Interviewer: The target is an ANTAR domain-containing protein from Verrucomicrobiota: MTELEQLTALCARLGAEPAQAATMAAQLLKRAEQLAADRQIPRTEALAYLLNLVVQGRNGEVPPAFRPPSPEGGDKRG

The starting nanobody, numbered sequentially like the target, is: DVQLQASGGGSVQAGGSLRLSCVASQNISSMVLLGWYRQVPGSQRERVALIILSQTEYAGSVEGRFTISRDNAKNSIYLQMNNLKPEDSAVYYCRALSDRSYWGQGTQVTVSS

Here is the predicted structure of the unmutated complex.
């Protein structure tokens, strides 16, 4: 099972409709790669952060802009 | 609901080995994150070893000494811990993440010098 398939199944379990689930999963993967590149952290660390955020928030939204995990305190994160 | 049962902890001298097991009450093949965390009293729980979307990640302090694995047929997650050090002493918790986070009850590891 690919990463995209695993994330699509997660999004569906969180309540997304099938077409939305695949789109949201792809966006989540893209944001994880952007976060990893922007903060020079391992891709797996970025994925762990985003997966925790998505499950705790129970929303299908992918943030339009990333705020990587850091001591920087200028942006609001839930 | 998914229940996780952790086991395999115990007391061992430094340099020794232990293998932790975590058995899930349901299929784990759909979990997006599986792993082990540890906590000492008075401190925050910390990551030890994770399987995230089929990729593994280890805390730097355990890399090369610990190995995480899974057996989907047995709904189980394992942590092989080699060359144990006193600073590895903690309660170890397994975790599975899907539409919610599931945690095991913890298993104590005590490493004496």

Designer: Every structure and outcome here comes from computation, and none has been measured in an experiment.

Interviewer: What happens when the binder takes S54Q and E57W in CDR2?

Designer: Predicted affinity rises, and this mutant becomes the running best. Ser54 only grazes the target's Gln6, whereas the longer Gln54 hydrogen-bonds to Gln6 and the Met1 backbone and rests against Glu3. Glu57 puts a negative charge beside the target's Glu45. Trp57 keeps the contacts with Thr44 and Glu45 but replaces that likely repulsion with a hydrogen bond. Either mutation could account for the gain.

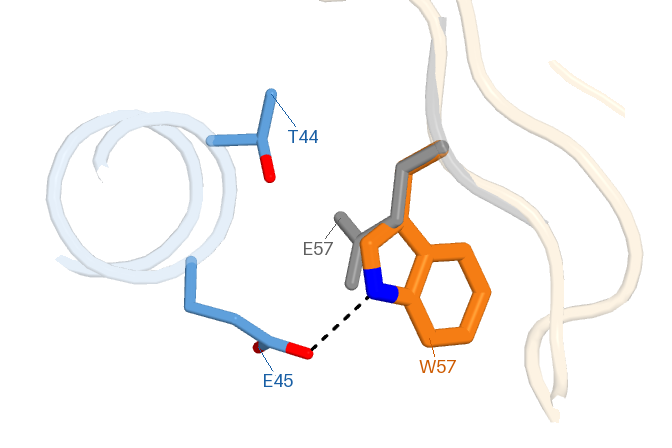
E57W beside the target's Thr44 and Glu45, with the old side chain gray, the new one orange and target residues blue. Dashes in these pictures mark polar contacts in a single prediction; the text follows the consensus of the predictions, so the two can differ.

Interviewer: And Q55S, in the same loop?

Designer: Predicted binding is essentially unchanged, so the running best stays. Gln55 hydrogen-bonds to the target's Arg43 and lies against Thr44, while the shorter serine only brushes Glu3 and Thr44. That hydrogen bond seems to be worth little.

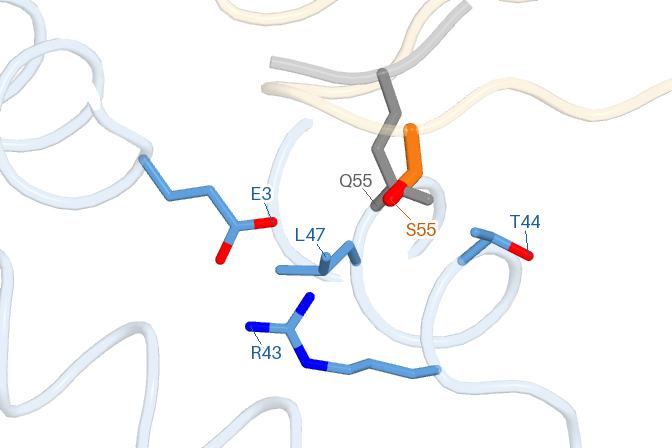
Q55S with the target's Glu3, Arg43, Thr44 and Leu47.

Interviewer: How about S30F in CDR1 with L50S in CDR2?

Designer: Predicted affinity falls sharply, and the binder cannot be placed reliably. In the running best, Ser30 touches the target's Met1, and Leu50 has no consistent target contact. Phenylalanine may be too bulky, or losing the leucine may unsettle the binder itself, but the contacts don't decide it.

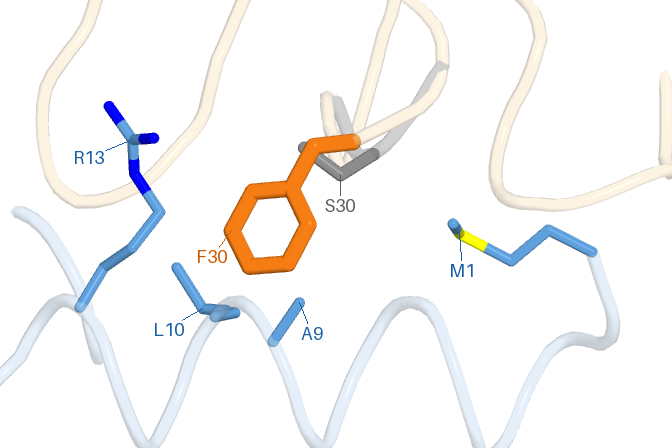
S30F overlaid on the earlier pose, near the target's Met1, Ala9, Leu10 and Arg13.

Interviewer: What about L33R in CDR1 with I52T in CDR2?

Designer: The pair is computed to be highly unfavorable, with no dependable binding arrangement. Leu33 sits lightly by the target's Ala48 and Asn52, and Ile52 lies against Thr44 and Leu47. Bringing a charge and a hydroxyl to this largely nonpolar helix surface plausibly costs hydrophobic contact.

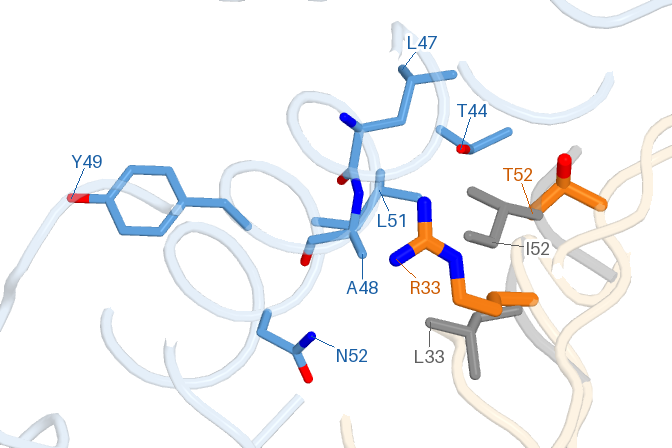
L33R and I52T overlaid on the earlier pose, along the target's Thr44, Leu47, Ala48, Tyr49, Leu51 and Asn52.

Interviewer: And I52V alone?

Designer: Predicted binding is improved, making this the running best. Valine stays hydrophobic but is one carbon smaller, and it meets the target's Leu47 and Ala48 where isoleucine meets Thr44 and Leu47. The binder's Leu33 now settles on Ala48 and its framework Arg47 reaches Glu45, although CDR1 gives up contacts with Met1 and Gln6. The smaller side chain may let the binder seat better on the helix.

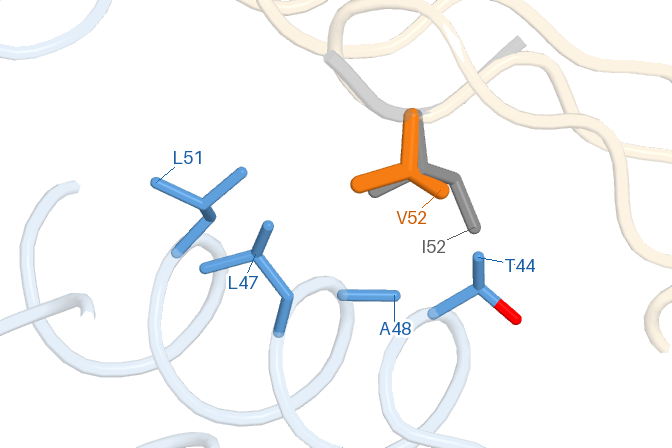
I52V with the target's Thr44, Leu47, Ala48 and Leu51.

Interviewer: What does Q55S do now, together with S98G in CDR3?

Designer: Predicted affinity rises, and both mutations join the running best. Ser55 touches the target's Thr44 as glutamine does. Gly98 stays loosely near Leu10 and Val55, losing serine's faint contact with Arg13. Meanwhile, the binder's Val52 and Trp57 gain contact with Thr44, and Gln54 with Glu3. Q55S alone makes no difference in the earlier background, which hints at the glycine, but S98G is not isolated.

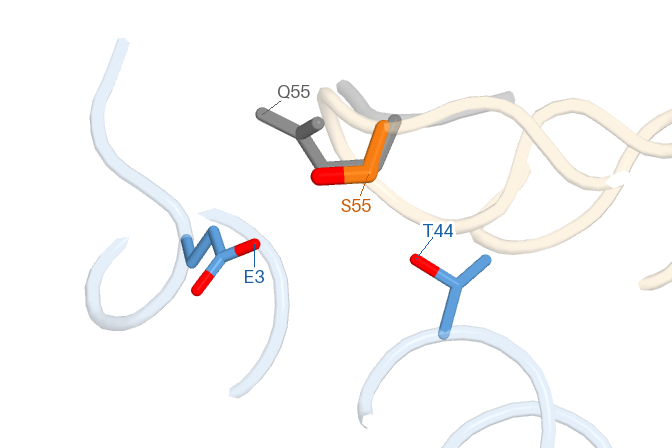
Q55S beside the target's Glu3 and Thr44.

Interviewer: What comes of L33G with L53F in CDR2?

Designer: Predicted binding is greatly reduced, and no trustworthy pose emerges. Leu33 covers the target's Ala48, and Leu53 nestles among Glu3, Gln6, Leu7 and Leu47. Glycine removes the first side chain, while a rigid ring may fit the second site poorly.

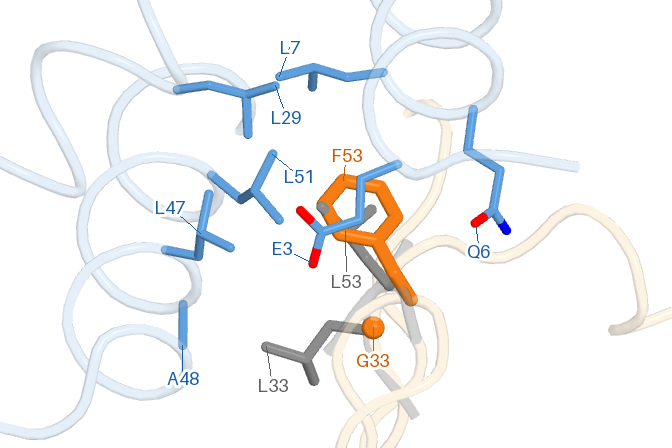
L53F and L33G among the target's Glu3, Gln6, Leu7, Leu29, Leu47, Ala48 and Leu51.

Interviewer: And S55F with D99N in CDR3?

Designer: Predicted affinity falls steeply, leaving the binder's position uncertain. Ser55 sits against the target's Thr44, where a phenyl ring could be crowded. Asp99 hydrogen-bonds to Asn59 through the backbone, a bond asparagine could keep in principle, though it loses the charge. Either may be responsible.

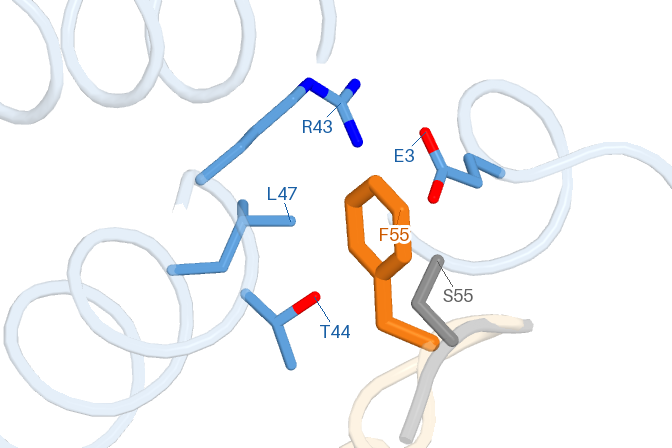
S55F overlaid on the earlier pose, near the target's Glu3, Arg43, Thr44 and Leu47.

Interviewer: What about L53N by itself?

Designer: It is computed to be strongly unfavorable, and the complex has no reliable arrangement. Asparagine is close to leucine in size, but its polar amide is a poor partner for the target's Leu7 and Leu47. As a lone mutation, it shows how much the prediction depends on Leu53, probably for its hydrophobic fit.

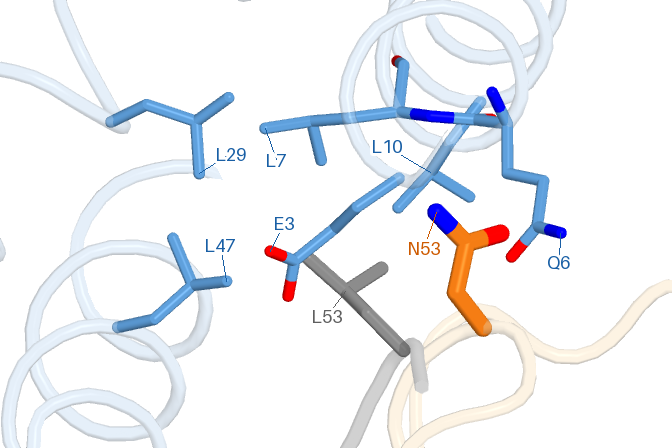
L53N among the target's Glu3, Gln6, Leu7, Leu10, Leu29 and Leu47.

Interviewer: How does S30G with L53Y fare?

Designer: Predicted binding is much reduced. Tyr53 hydrogen-bonds to the target's Met1 backbone and touches Thr2, Glu3 and Gln6, but leaves Leu7 and Leu47. The neighboring Gln54 loses its bonds to Met1 and Gln6. Ser30 in the running best has a backbone hydrogen bond to Arg13, which Gly30 lacks, merely skimming Gln6. The new tyrosine bond apparently cannot repay these losses.

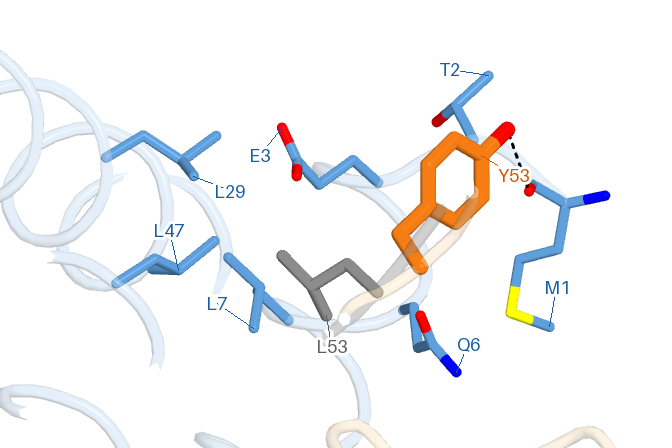
L53Y with the target's Met1, Thr2, Glu3, Gln6, Leu7, Leu29 and Leu47.

Interviewer: And S30Y with L53N?

Designer: Predicted affinity falls a long way. The pose shifts, and Tyr30 leans on the target's Arg13 in place of the backbone hydrogen bond. Asn53 still touches Glu3, Gln6 and Leu7 but misses Leu47, and the binder's Gln54 slips off Glu3. L53N is very costly alone, and the tyrosine does not rescue it.

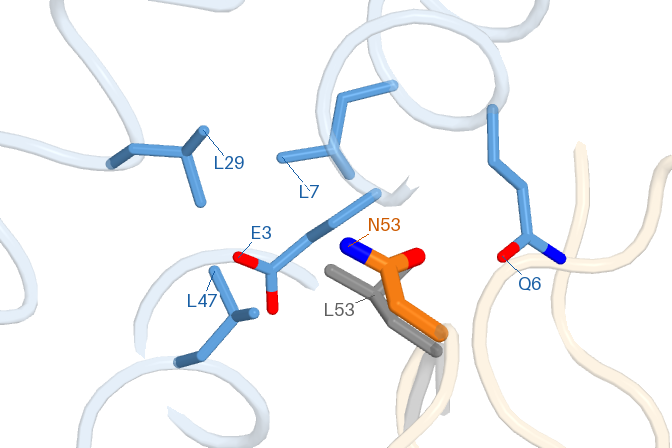
L53N with the target's Glu3, Gln6, Leu7, Leu29 and Leu47.

Interviewer: What do S30V and Q54R do together?

Designer: They leave predicted binding about level, so neither is kept. Val30 trades the backbone bond to the target's Arg13 for simple contact. Arg54 loses the bond to Gln6 but keeps the one to the Met1 backbone, along with contacts at Thr2 and Glu3. Another long hydrogen-bond donor seems acceptable here, unless the two mutations offset each other.

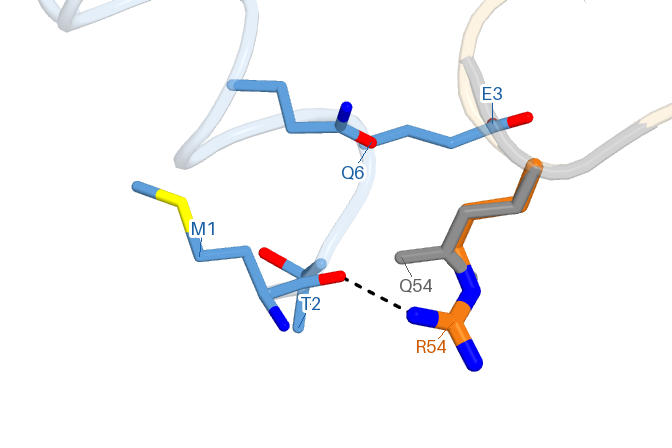
Q54R beside the target's Met1, Thr2, Glu3 and Gln6.

Interviewer: How about R95Y and L97I, both in CDR3?

Designer: Predicted binding is reduced. Tyr95 hydrogen-bonds to the target's Asn52 just as arginine does, and Ile97 meets Leu51, Asn52 and Val55 just as leucine does. With the partners unchanged, the contacts don't explain the drop.

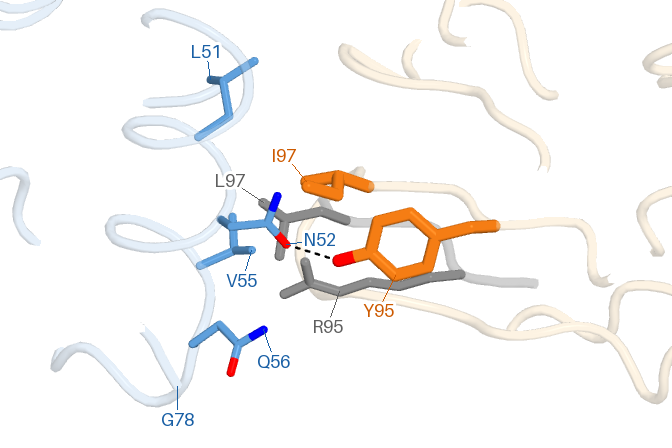
L97I and R95Y with the target's Leu51, Asn52, Val55, Gln56 and Gly78.

Interviewer: And S30A with G98A?

Designer: This mutant is computed to be unfavorable. Ala30 preserves the backbone bond to the target's Arg13, and Ala98 only brushes Leu10, Arg13 and Val55. However, the binder's Leu97 loses contact with Asn52. Glycine may permit a loop shape that alanine resists, though S30A could also contribute.

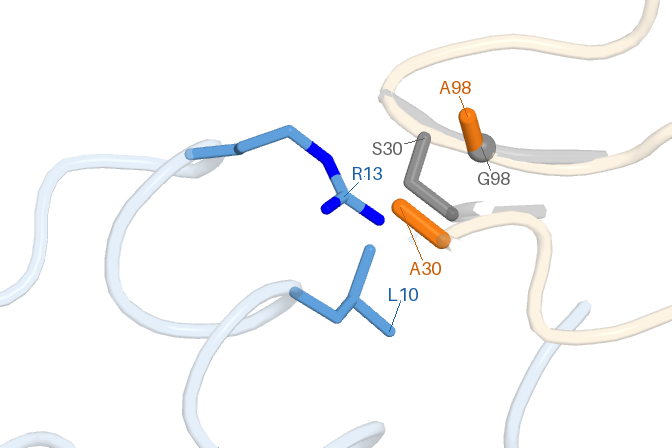
G98A and S30A near the target's Leu10 and Arg13.

Interviewer: What happens with L53P?

Designer: Predicted affinity falls drastically, and no pose is well supported. Proline is nonpolar, but its short ring probably cannot reach the target's Leu7 and Leu47 as leucine does, and it constrains the CDR2 backbone. Being nonpolar appears insufficient without the shape.

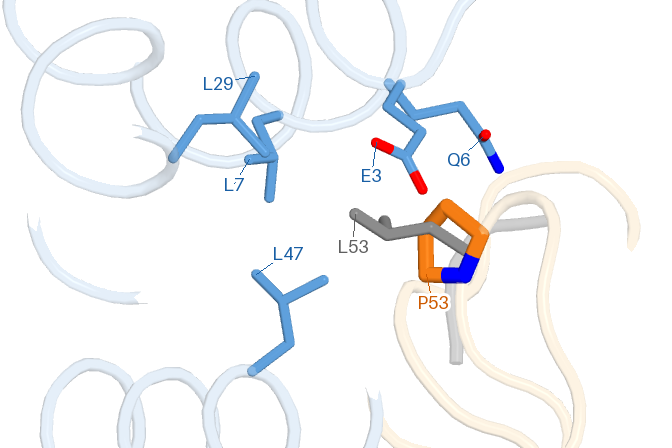
L53P overlaid on the earlier pose, among the target's Glu3, Gln6, Leu7, Leu29 and Leu47.

Interviewer: And L33F with L53M?

Designer: Predicted binding is severely reduced. Phe33 keeps the target's Ala48 and adds Leu51, while Met53 keeps Glu3 and Leu47 but loses Gln6 and Leu7. The binder's Val32 moves from Leu10 and Leu51 to Gln6, and its Arg47 leaves Glu45 for Gly78. Both replacements are hydrophobic, so the trouble is more likely shape, with the ring perhaps displacing Val32.

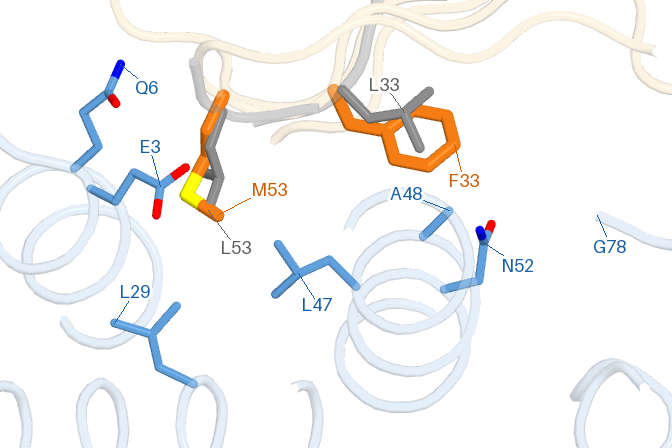
L53M and L33F with the target's Glu3, Gln6, Leu29, Leu47, Ala48, Asn52 and Gly78.

Interviewer: What about S55T with R95Q?

Designer: Predicted affinity holds roughly steady, and the running best stands. Thr55 turns a plain contact with the target's Thr44 into a hydrogen bond, and Gln95 retains the bond to Asn52. The pose shifts, taking the binder's Arg47 off Glu45 and its Gln54 off Glu3. Gains and losses may cancel, but position 95 does not seem to require a charge.

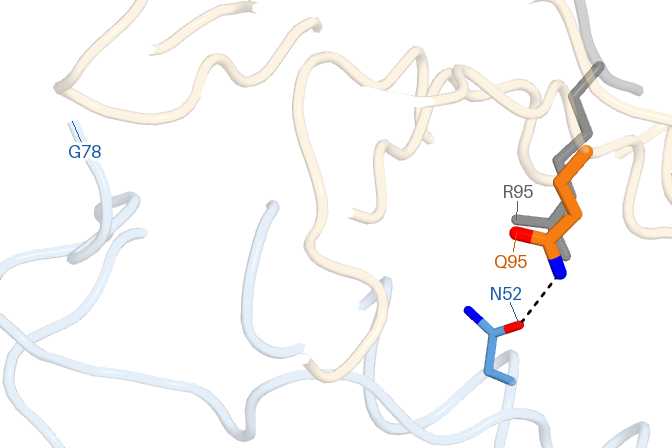
R95Q with the target's Asn52 and Gly78.

Interviewer: And S30D with R100L in CDR3?

Designer: The combination is computed to be very unfavorable. Asp30 keeps the backbone bond to the target's Arg13 and adds a salt bridge. Arg100 lightly touches Val55 and Asn59, and Leu100 only Val55. The binder's Leu97 also loses Asn52, and Asp99 loses its backbone bond to Asn59. A disturbed CDR3 may outweigh the salt bridge, though neither mutation is isolated.

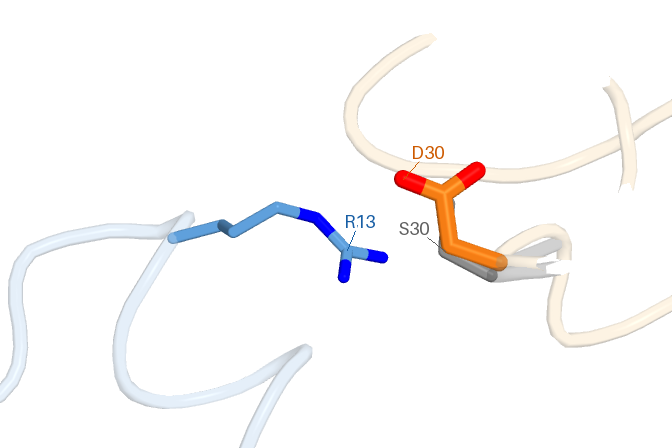
S30D beside the target's Arg13.

Interviewer: Which design is best overall?

Designer: The one carrying I52V, S54Q, Q55S, E57W and S98G. Its predicted binding is greatly improved over the start, and its interface is modelled with confidence.

Its sequence is: DVQLQASGGGSVQAGGSLRLSCVASQNISSMVLLGWYRQVPGSQRERVALIVLQSTWYAGSVEGRFTISRDNAKNSIYLQMNNLKPEDSAVYYCRALGDRSYWGQGTQVTVSS

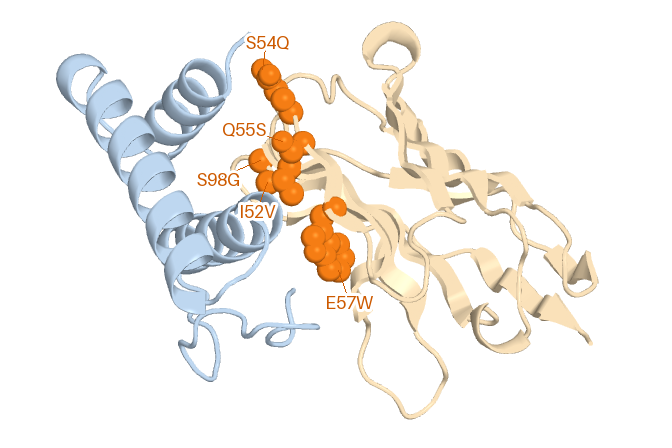
The final complex, with the target pale blue, the binder pale orange and side chains that differ from the start as orange spheres.

Interviewer: What does this target want from a binder?

Designer: The predictions favor closely fitted aliphatic side chains on its helices. Binder Leu53, against the target's Leu7 and Leu47, has the clearest support, since every mutant that replaces it fares much worse. Valine beats isoleucine at binder position 52, over Leu47 and Ala48. The binder's Val32, Leu33 and Leu97 extend that cover across Leu10, Ala48, Leu51 and Val55.

Around this core, they favor a long hydrogen-bond donor at binder position 54 for the Met1 backbone, and tryptophan rather than glutamate at 57, beside Glu45, which also forms a salt bridge with the binder's Arg47. A small polar residue suits 55, arginine or glutamine at 95 can bond to Asn52, and glycine suits 98, though that evidence comes mostly from paired mutations.

The predictions argue against polar, aromatic or proline replacements for binder Leu53, and more tentatively against replacing Leu33 or Arg100 or putting a ring at 55. They do not reward a new hydrogen bond or salt bridge that comes with the loss of the surrounding fit.